Editing a helical minibinder against a BlaI/MecI/CopY family regulator

The starting design is an 86-residue minibinder that rests its second and third helices against a transcriptional regulator of the BlaI/MecI/CopY family.

Target: MGADAQERGPKRANGVRESQLLDLLQRAGAALTPGEVTERLDGELTYSSVVTILTRMHTKGLLTRTARGRAYAYAPVTDDAGFAARRMRTVLESRPDREAVLARFADGLSGADADLLRQLLDPEQDSARPLGPGRESDRPSDG

Starting binder: SNDDKEFKALIASLEMAIADAEENPDDEEAFEVLEEALFEVEEFVMEHDISDDFLEELEEVMDRAWTLLKAYKKRQEEKEEEEEQQ

Predicted complex (target, then binder):
């Protein structure tokens, strides 16, 4: 709060605003046009800023959109894993040092998660891996 | 550039539609033209990188158009409600 006394406005700093809009769209439970998003923000962002931000989010794969008359209605891709993945991508794309961020992210993964990610990125992921995330043997009750 | 020329034409069309709607606040045709012009600008924004030199002008014009359309649509809804309550 005190560290950044005020937001920089809606020019080109869009990472925080993308999270706000994603949250708003999820709470709405229906696709919204930029006008409807703008109204729900009650003056916090201008219409033009909302259009620009929604467009960027759609290009990133965070939203779907459908023509509705003379407007586009936007909705998030709604599944739990997809939602989490979109937030991770948003953070990654807000950074100019993507390679370093990815290296740190991978470095912090558990051994099981690292193995899973390696398999998913392998060209042979088509071999259908039914193994779930429950491969780890770290028991919470272990002292 | 071709994008600059298209941008200028779209902004000019939107500005004309705004002026017409401001002068004719109950004219359905004026607001249909305004809605179409705003939609064309919105599509342009979706497909192009706008130079910083034009960005503030674009934003201001889009925001004025939106305000007029919102007010008009509210008046239209109120008229329909009056007719239904008849």
């Amino acid at each position: 709060m005190g560290a950044d006394a005020q937001e920089r406005g809606p020019k080109r700093a869009n990472g925080v605003r993308e999270s706000q809009l994603l949250d708003l769209l999820q709470r709405a439970g229906a696709a919204l046009t930029p006008g409807e998003v703008t109204e729900r923000l009650d003056g916090e962002l201008t219409y033009s800023s909302v259009v620009t931000i929604l467009t960027r989010m759609h290009t990133k794969g965070l939203l779907t959109r459908t023509a509705r008359g003379r407007a586009y209605a936007y909705a998030p891709v709604t599944d739990d894993a997809g939602f989490a993945a979109r937030r991770m991508r948003t953070v990654l794309e807000s950074r100019p040092d993507r390679e370093a961020v990815l290296a740190r992210f991978a470095d912090g993964l558990s051994g099981a998660d690292a193995d899973l990610l390696r398999q998913l990125l392998d060209p042979e992921q088509d071999s259908a891996r039914p193994l779930g995330p429950g491969r780890e043997s770290d028991r919470p009750s272990d002292g | 550039s071709n994008d600059d020329k298209e941008f200028k034409a779209l902004i000019a069309s939107l500005e004309m539609a705004i002026a017409d709607a401001e002068e004719n606040p109950d004219d359905e045709e004026a607001f249909e033209v305004l809605e179409e012009a705003l939609f064309e600008v919105e599509e342009f924004v979706m497909e192009h990188d706008i130079s910083d030199d034009f960005l503030e002008e674009l934003e201001e014009v889009m925001d004025r158009a939106w305000t007029l359309l919102k007010a008009y649509k509210k008046r239209q809804e109120e008229k329909e409600e009056e007719e239904e309550q008849q």

The binder's helix 2 runs from the target's Tyr47 and Val51 across to Arg65, Arg70, Ala71 and Tyr72. Helix 3 covers the target's Thr46, Tyr47 and Ser48 and reaches Gly35 and Glu39. All structures and binding effects here are computed estimates that only experiments could confirm.

Each mutant is made from, and compared with, the best design so far, called the reference. Edited residues always belong to the binder.

Q: What happens with Met62 to Ser and Asp63 to Tyr? Met62 packs against the target's Tyr47, Ser48 and Val51, while Asp63 hydrogen-bonds to the backbone of the first two and to the Ser48 side chain.

A: By the model, this mutant is far less likely to bind, and it has no reliable placement on the target. Serine probably leaves a gap, and tyrosine is a bulky substitute for a compact hydrogen-bond acceptor.

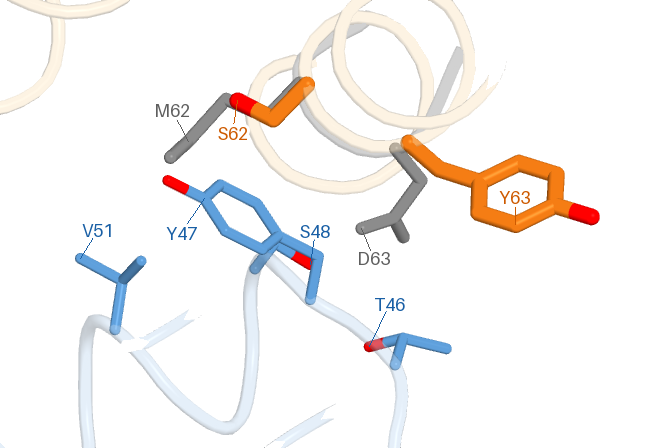
Met62 to Ser and Asp63 to Tyr, laid onto the reference pose near target Thr46, Tyr47, Ser48 and Val51, with old side chains gray, new ones orange and target residues blue. Dashes in these pictures mark polar contacts in a single prediction; only those that persist from model to model count as bonds in the text.

Q: How about Glu35 to Asp, Phe39 to Asn and Glu42 to Gly? Glu35 forms a salt bridge with the target's Arg70, and Phe39 lies against its Arg70, Ala71 and Tyr72. Glu42 hydrogen-bonds to target Tyr47 and touches Val51.

A: The model makes binding far less likely. The binder shifts, Asp35 finds no lasting partner, and Asn39 and Gly42 only graze the target. Shrinking all three side chains probably strips too much from helix 2.

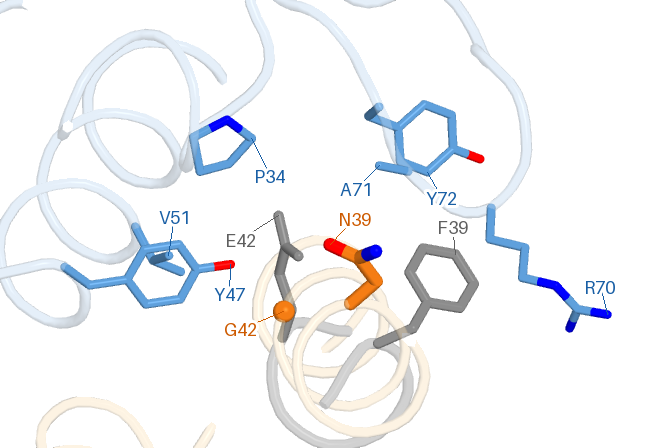
Phe39 to Asn and Glu42 to Gly, near target Tyr47, Val51, Arg70 and Tyr72.

Q: What do Glu35 to Lys and Phe39 to Ser do? Both original residues lean on the target's Arg70.

A: The mutant is less likely to bind, by the model. Lys35 makes no stable contact and Ser39 just brushes the arginine. A positive charge cannot replace the salt bridge, and serine seems too small to cover the patch.

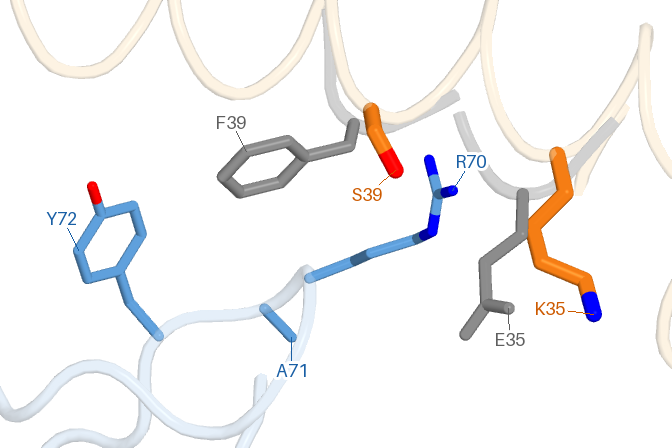
Phe39 to Ser and Glu35 to Lys, beside target Arg70, Ala71 and Tyr72.

Q: What about Asp63 to Gln with Lys70 to Leu? Asp63 bonds to the target's Tyr47 and Ser48, while the binder's Lys70 only skims target Glu39.

A: Binding becomes far less likely in the model, which cannot place the binder with confidence. Glutamine, longer and uncharged, may fit the backbone site poorly, though the leucine could also contribute.

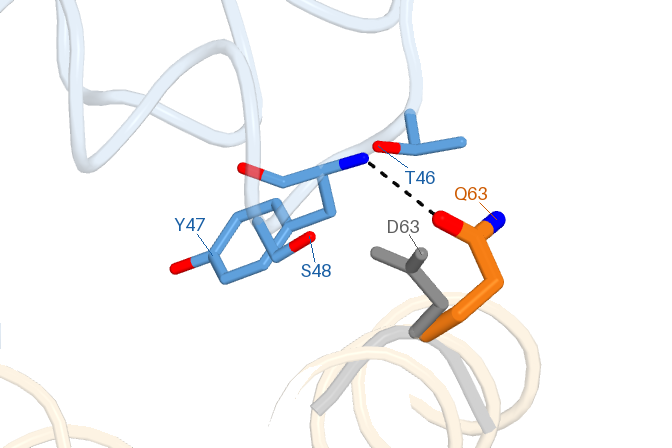
Asp63 to Gln, beside target Thr46, Tyr47 and Ser48.

Q: How do Glu35 to Leu and Asp52 to Asn fare? Glu35 pairs with the target's Arg70, and Asp52 has no regular contact.

A: This pair is far less likely to bind, by the model, and yields no dependable pose. Both edits remove a negative charge, which may matter against this arginine-rich target, but the contacts do not explain so large a drop.

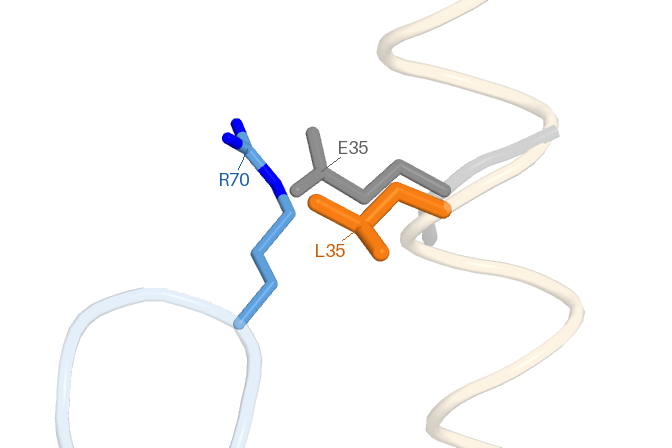
Glu35 to Leu, laid onto the reference pose beside target Arg70.

Q: What comes of Glu35 to Lys, Glu42 to Ala and Asp52 to Asn? The glutamates engage the target's Arg70, Tyr47 and Val51, while Asp52 has no steady partner.

A: The model rates the mutant far less likely to bind and leaves its placement uncertain. Losing three acids and adding a lysine may weaken electrostatic attraction, but no single edit can be blamed.

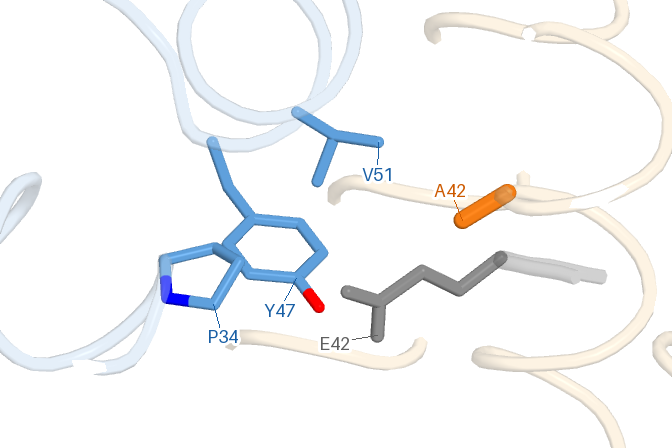
Glu42 to Ala, near target Pro34, Tyr47 and Val51.

Q: What happens with Phe39 to Ile, Glu42 to Ala and Lys70 to Met? Phe39 covers the target's Arg70 to Tyr72, Glu42 meets its Tyr47 and Val51, and Lys70 grazes its Glu39.

A: The mutant is about as likely to bind as the reference, by the model, so the reference stays. Ile39 touches target Ala71, Ala42 packs against Tyr47 and Val51, and Met70 still only grazes Glu39. The binder's Glu43 and Met46 add packing on target Tyr72 and Tyr74, and its Glu47 pairs with Arg65. These gains may offset the losses.

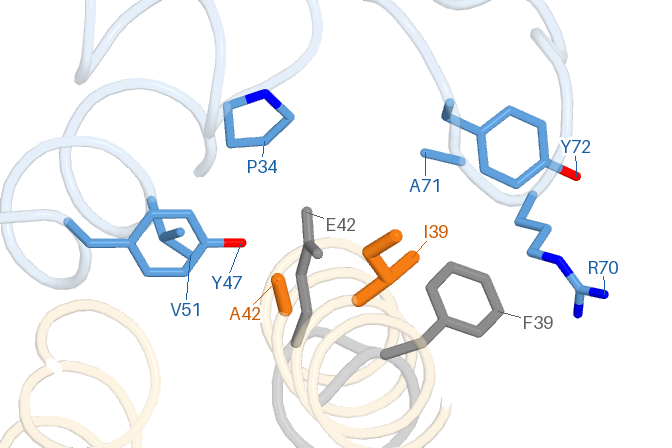
Phe39 to Ile and Glu42 to Ala, near target Tyr47, Val51, Ala71 and Tyr72.

Q: What about Glu36 to Pro, Phe39 to Trp and Glu59 to Asn? Glu36 brushes the target's Arg70, Phe39 spans its Arg70 to Tyr72, and Glu59 rests on its Ser48.

A: By the model, binding is less likely. Trp39 and Asn59 keep the old contacts and Pro36 packs on the arginine, so lost contacts are not the explanation. Proline lacks the backbone hydrogen that a helix uses and may strain helix 2.

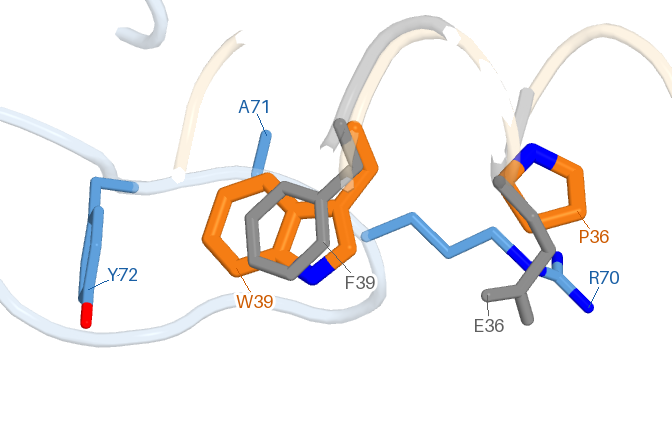
Phe39 to Trp and Glu36 to Pro, beside target Arg70, Ala71 and Tyr72.

Q: How does Glu35 to Leu go with Phe39 to Asp? Both original side chains touch the target's Arg70, and the ring extends to Ala71 and Tyr72.

A: The mutant is less likely to bind, by the model. Leu35 has no lasting contact, and Asp39 reaches only the arginine, without a salt bridge. A short acid seems a poor cover for this patch.

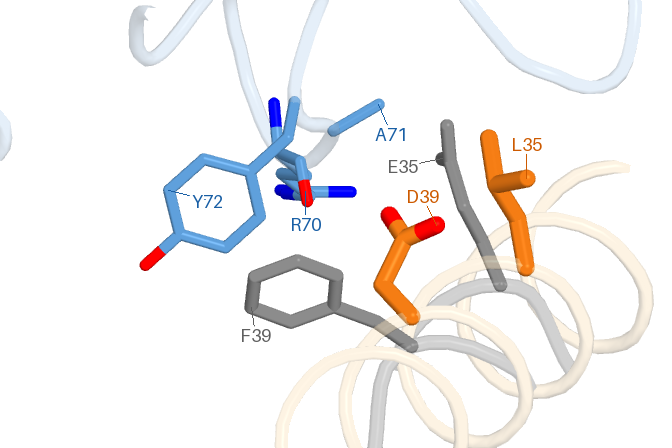
Phe39 to Asp and Glu35 to Leu, beside target Arg70, Ala71 and Tyr72.

Q: And Glu35 to Leu with Phe39 to Met, replacing the same two partners of the target's Arg70?

A: The model finds binding about equally likely, and the reference stays. Leu35 now packs on target Arg70, and Met39 on Arg70 and Ala71. Only position 39 differs from the previous mutant, so methionine beats aspartate here, probably by supplying a larger nonpolar surface.

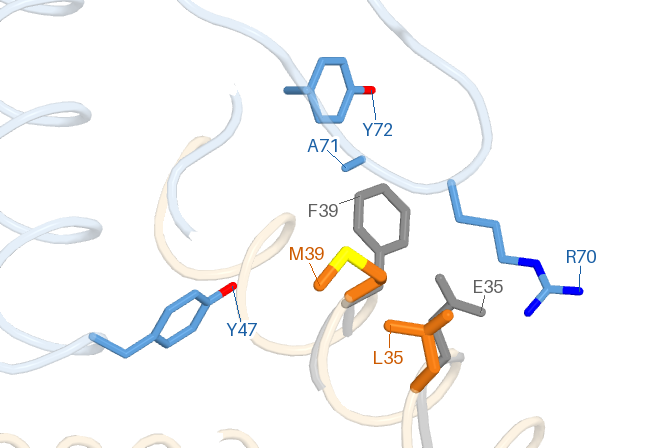
Phe39 to Met and Glu35 to Leu, near target Tyr47, Arg70, Ala71 and Tyr72.

Q: What do Glu32 to Asp and Asp52 to Glu do? Neither original residue is in steady contact with the target.

A: This mutant is more likely to bind, by the model, and becomes the reference, carrying both edits forward. Asp32 forms a salt bridge with target Arg70, while Glu52 still has no regular partner. Net charge is unchanged, so better placement of an acid is a plausible reason, although neither edit is tested alone.

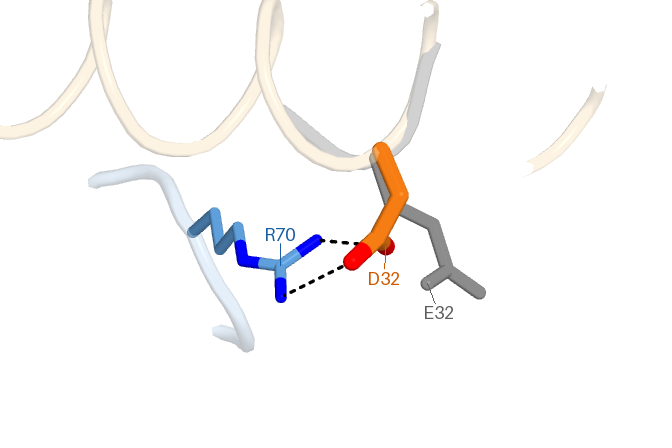
Glu32 to Asp, beside target Arg70.

Q: What follows from Asp32 to Gln, Phe39 to Trp and Trp66 to Phe? Asp32 and Phe39 engage the target's Arg70 region, and Trp66 lies across its Gly35, Thr38, Glu39 and Tyr47.

A: Binding is far less likely, by the model. Trp39 keeps the old contacts, but Gln32 loses the salt bridge and Phe66 no longer reaches target Glu39. The binder's Glu42 also stops packing on target Tyr47, and its Glu43 loses a hydrogen bond to Tyr72. Both helices probably loosen.

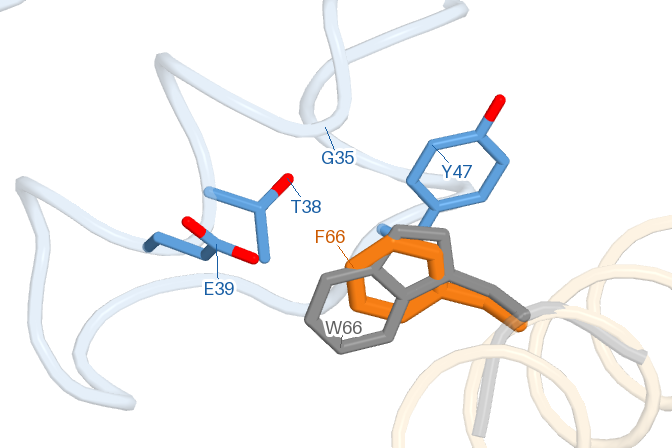
Trp66 to Phe, against target Gly35, Thr38, Glu39 and Tyr47.

Q: What about Glu36 to Ala and Phe39 to Ile? In this reference Glu36 forms a salt bridge with the target's Arg70, and Phe39 still spans Arg70 to Tyr72.

A: The model judges this mutant far less likely to bind. Ala36 hardly meets the arginine, and Ile39 touches nothing else. Although the binder's Met46 gains target Tyr74, its Asp32 salt bridge, Glu35 packing and Glu43 hydrogen bond disappear. Isoleucine was tolerated earlier, so the missing acid, or the combination, may be responsible.

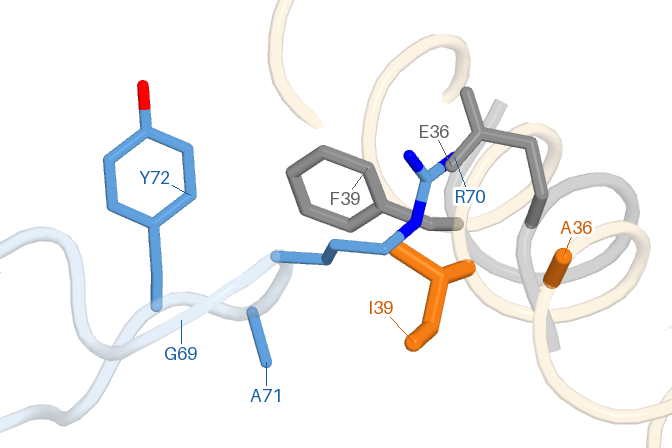
Phe39 to Ile and Glu36 to Ala, beside target Arg70, Ala71 and Tyr72.

Q: How do Glu42 to Gln and Asp63 to Asn fare? Both acids hydrogen-bond around the target's Tyr47, with Glu42 also touching Val51 and Asp63 bonding to Ser48.

A: The mutant is less likely to bind, by the model. The hydrogen bonds survive, though Gln42 no longer packs on the tyrosine. Neutral amides generally accept hydrogen bonds more weakly than carboxylates, which may explain the decline.

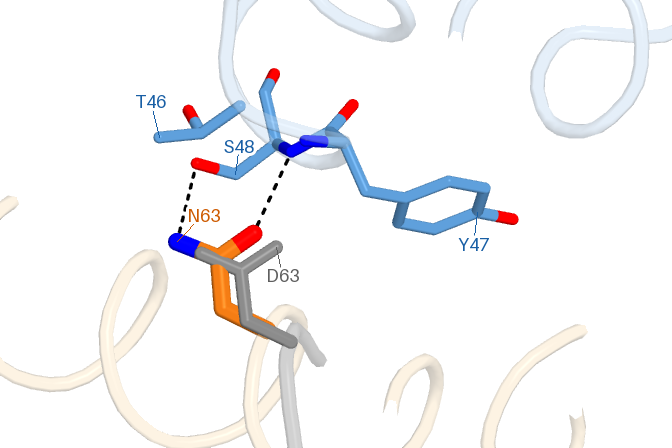
Asp63 to Asn, beside target Thr46, Tyr47 and Ser48.

Q: What happens with Asp32 to Lys and Phe39 to Ile? Asp32 pairs with the target's Arg70, and Phe39 covers that residue, Ala71 and Tyr72.

A: By the model, the result is far less likely to bind. Lys32 has no stable contact, Ile39 keeps only the arginine, and the binder's Glu35, Glu42 and Glu43 each lose an interaction. Charge repulsion may compound the thinner packing.

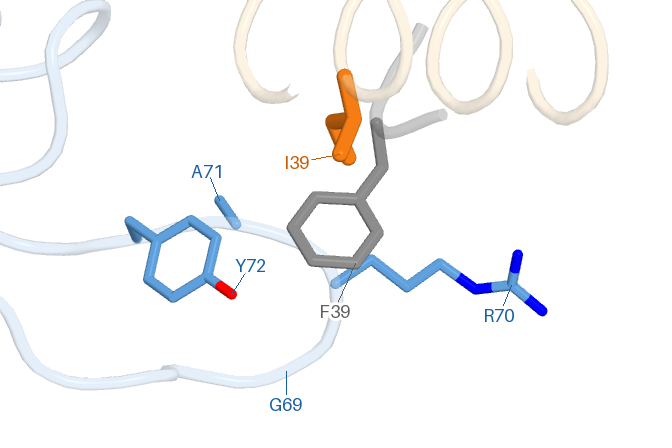
Phe39 to Ile, beside target Gly69, Arg70, Ala71 and Tyr72.

Q: What about Glu43 to Asn, Val45 to Ile and Met46 to Ala? Glu43 hydrogen-bonds to the target's Tyr72, Val45 has no regular contact, and Met46 packs against target Thr55, Arg65 and Tyr72.

A: The model makes this mutant more likely to bind, and all three edits enter the new reference. Asn43 hydrogen-bonds to the backbone of target Arg70, and Ile45 reaches Val51. Ala46 touches target Tyr72 and bonds to Arg65 through its own backbone.

The binder's Glu42 also gains target Pro34, and its Glu47 packs and hydrogen-bonds with Tyr72, while Asp32 and Glu35 let go of Arg70. Smaller side chains at 43 and 46 may let the helix settle closer, but the credit belongs to the set.

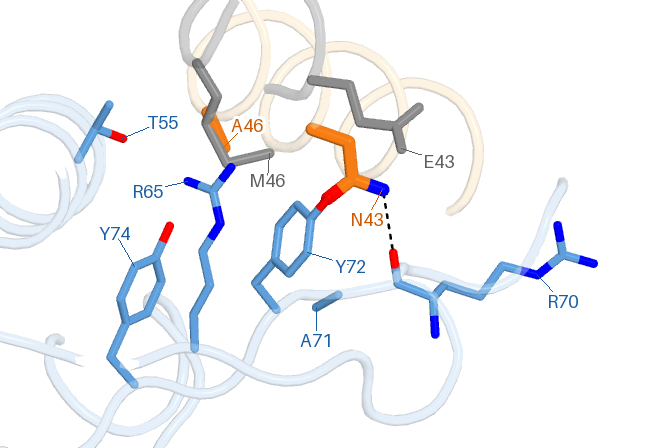
Met46 to Ala and Glu43 to Asn, near target Thr55, Arg65, Arg70 and Tyr72.

Q: What do Leu38 to Phe, Asn43 to Asp and Ile45 to Thr do? The original residues meet the target's Tyr47, Arg70 backbone and Val51, respectively.

A: Binding is far less likely, by the model. Phe38 keeps the tyrosine contact and Asp43 trades the backbone bond for a salt bridge, but Thr45 loses target Val51. The binder's Glu42 swaps packing on target Pro34 for Tyr47, and its Glu47 leaves Tyr72. The salt bridge apparently cannot make up for the altered fit.

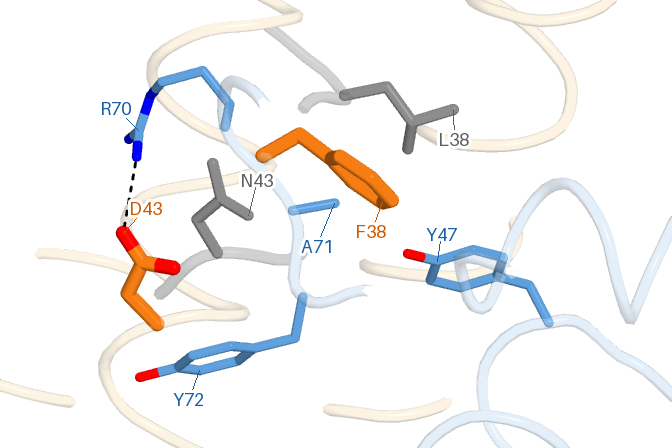
Asn43 to Asp and Leu38 to Phe, near target Tyr47, Arg70 and Tyr72.

Q: How about Glu36 to Asn, Phe39 to Leu and Glu42 to Tyr? Glu36 pairs with the target's Arg70, and Phe39 touches its Arg70 and Ala71. Glu42 hydrogen-bonds to target Tyr47 and packs on Pro34 and Val51.

A: The model rates this mutant far less likely to bind. Asn36 has a hydrogen bond in place of the salt bridge, and Leu39 loses target Ala71. Tyr42 adds packing on target Tyr72 and bonds to Tyr74 instead of Tyr47. Those new contacts probably do not repay the loss of two acids and the Phe39 ring.

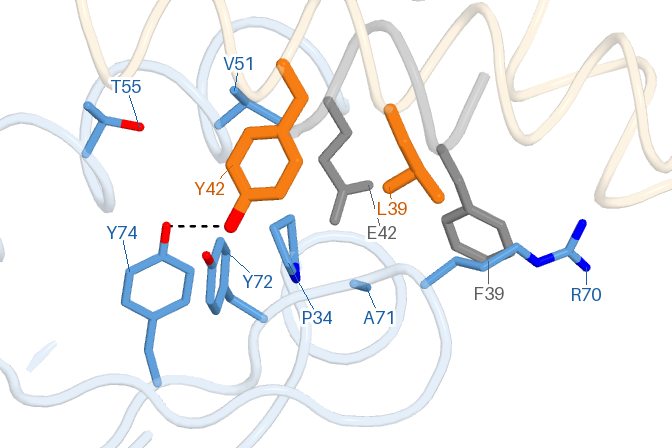
Glu42 to Tyr and Phe39 to Leu, near target Pro34, Val51, Arg70, Tyr72 and Tyr74.

The best design overall carries Glu32 to Asp, Glu43 to Asn, Val45 to Ile, Met46 to Ala and Asp52 to Glu. By the model, it is far more likely to bind than the starting design, and its interface is confidently predicted.

Final binder: SNDDKEFKALIASLEMAIADAEENPDDEEAFDVLEEALFEVENFIAEHDISEDFLEELEEVMDRAWTLLKAYKKRQEEKEEEEEQQ

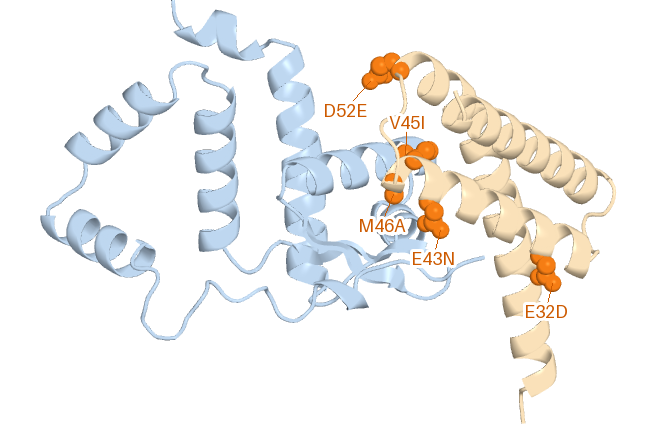
The final complex, with the target pale blue, the binder pale orange and side chains that differ from the start as orange spheres.

On helix 3, the predictions favor a short acid, Asp63, against the backbone of the target's Tyr47 and Ser48, flanked by the large nonpolar Met62 and Trp66. The binder's Leu38 completes the packing on target Tyr47, and its Glu59 rests on Ser48.

On helix 2, they favor an acid at 36 for the target's Arg70 and a sizable hydrophobic residue at 39. Phenylalanine is retained there, with methionine and isoleucine tolerated only in some combinations. Glu42 supplies a hydrogen bond to target Tyr47. Asn43, Ile45 and Ala46 are favored together, offering a backbone partner for target Arg70, nonpolar cover for Val51 and a small side chain beside Tyr72, which the binder's Glu47 also engages.

The predictions argue against lysines near the target's Arg70, small polar residues at binder position 39, replacing Asp63, and removing several acids at once, though these changes were all tried alongside others.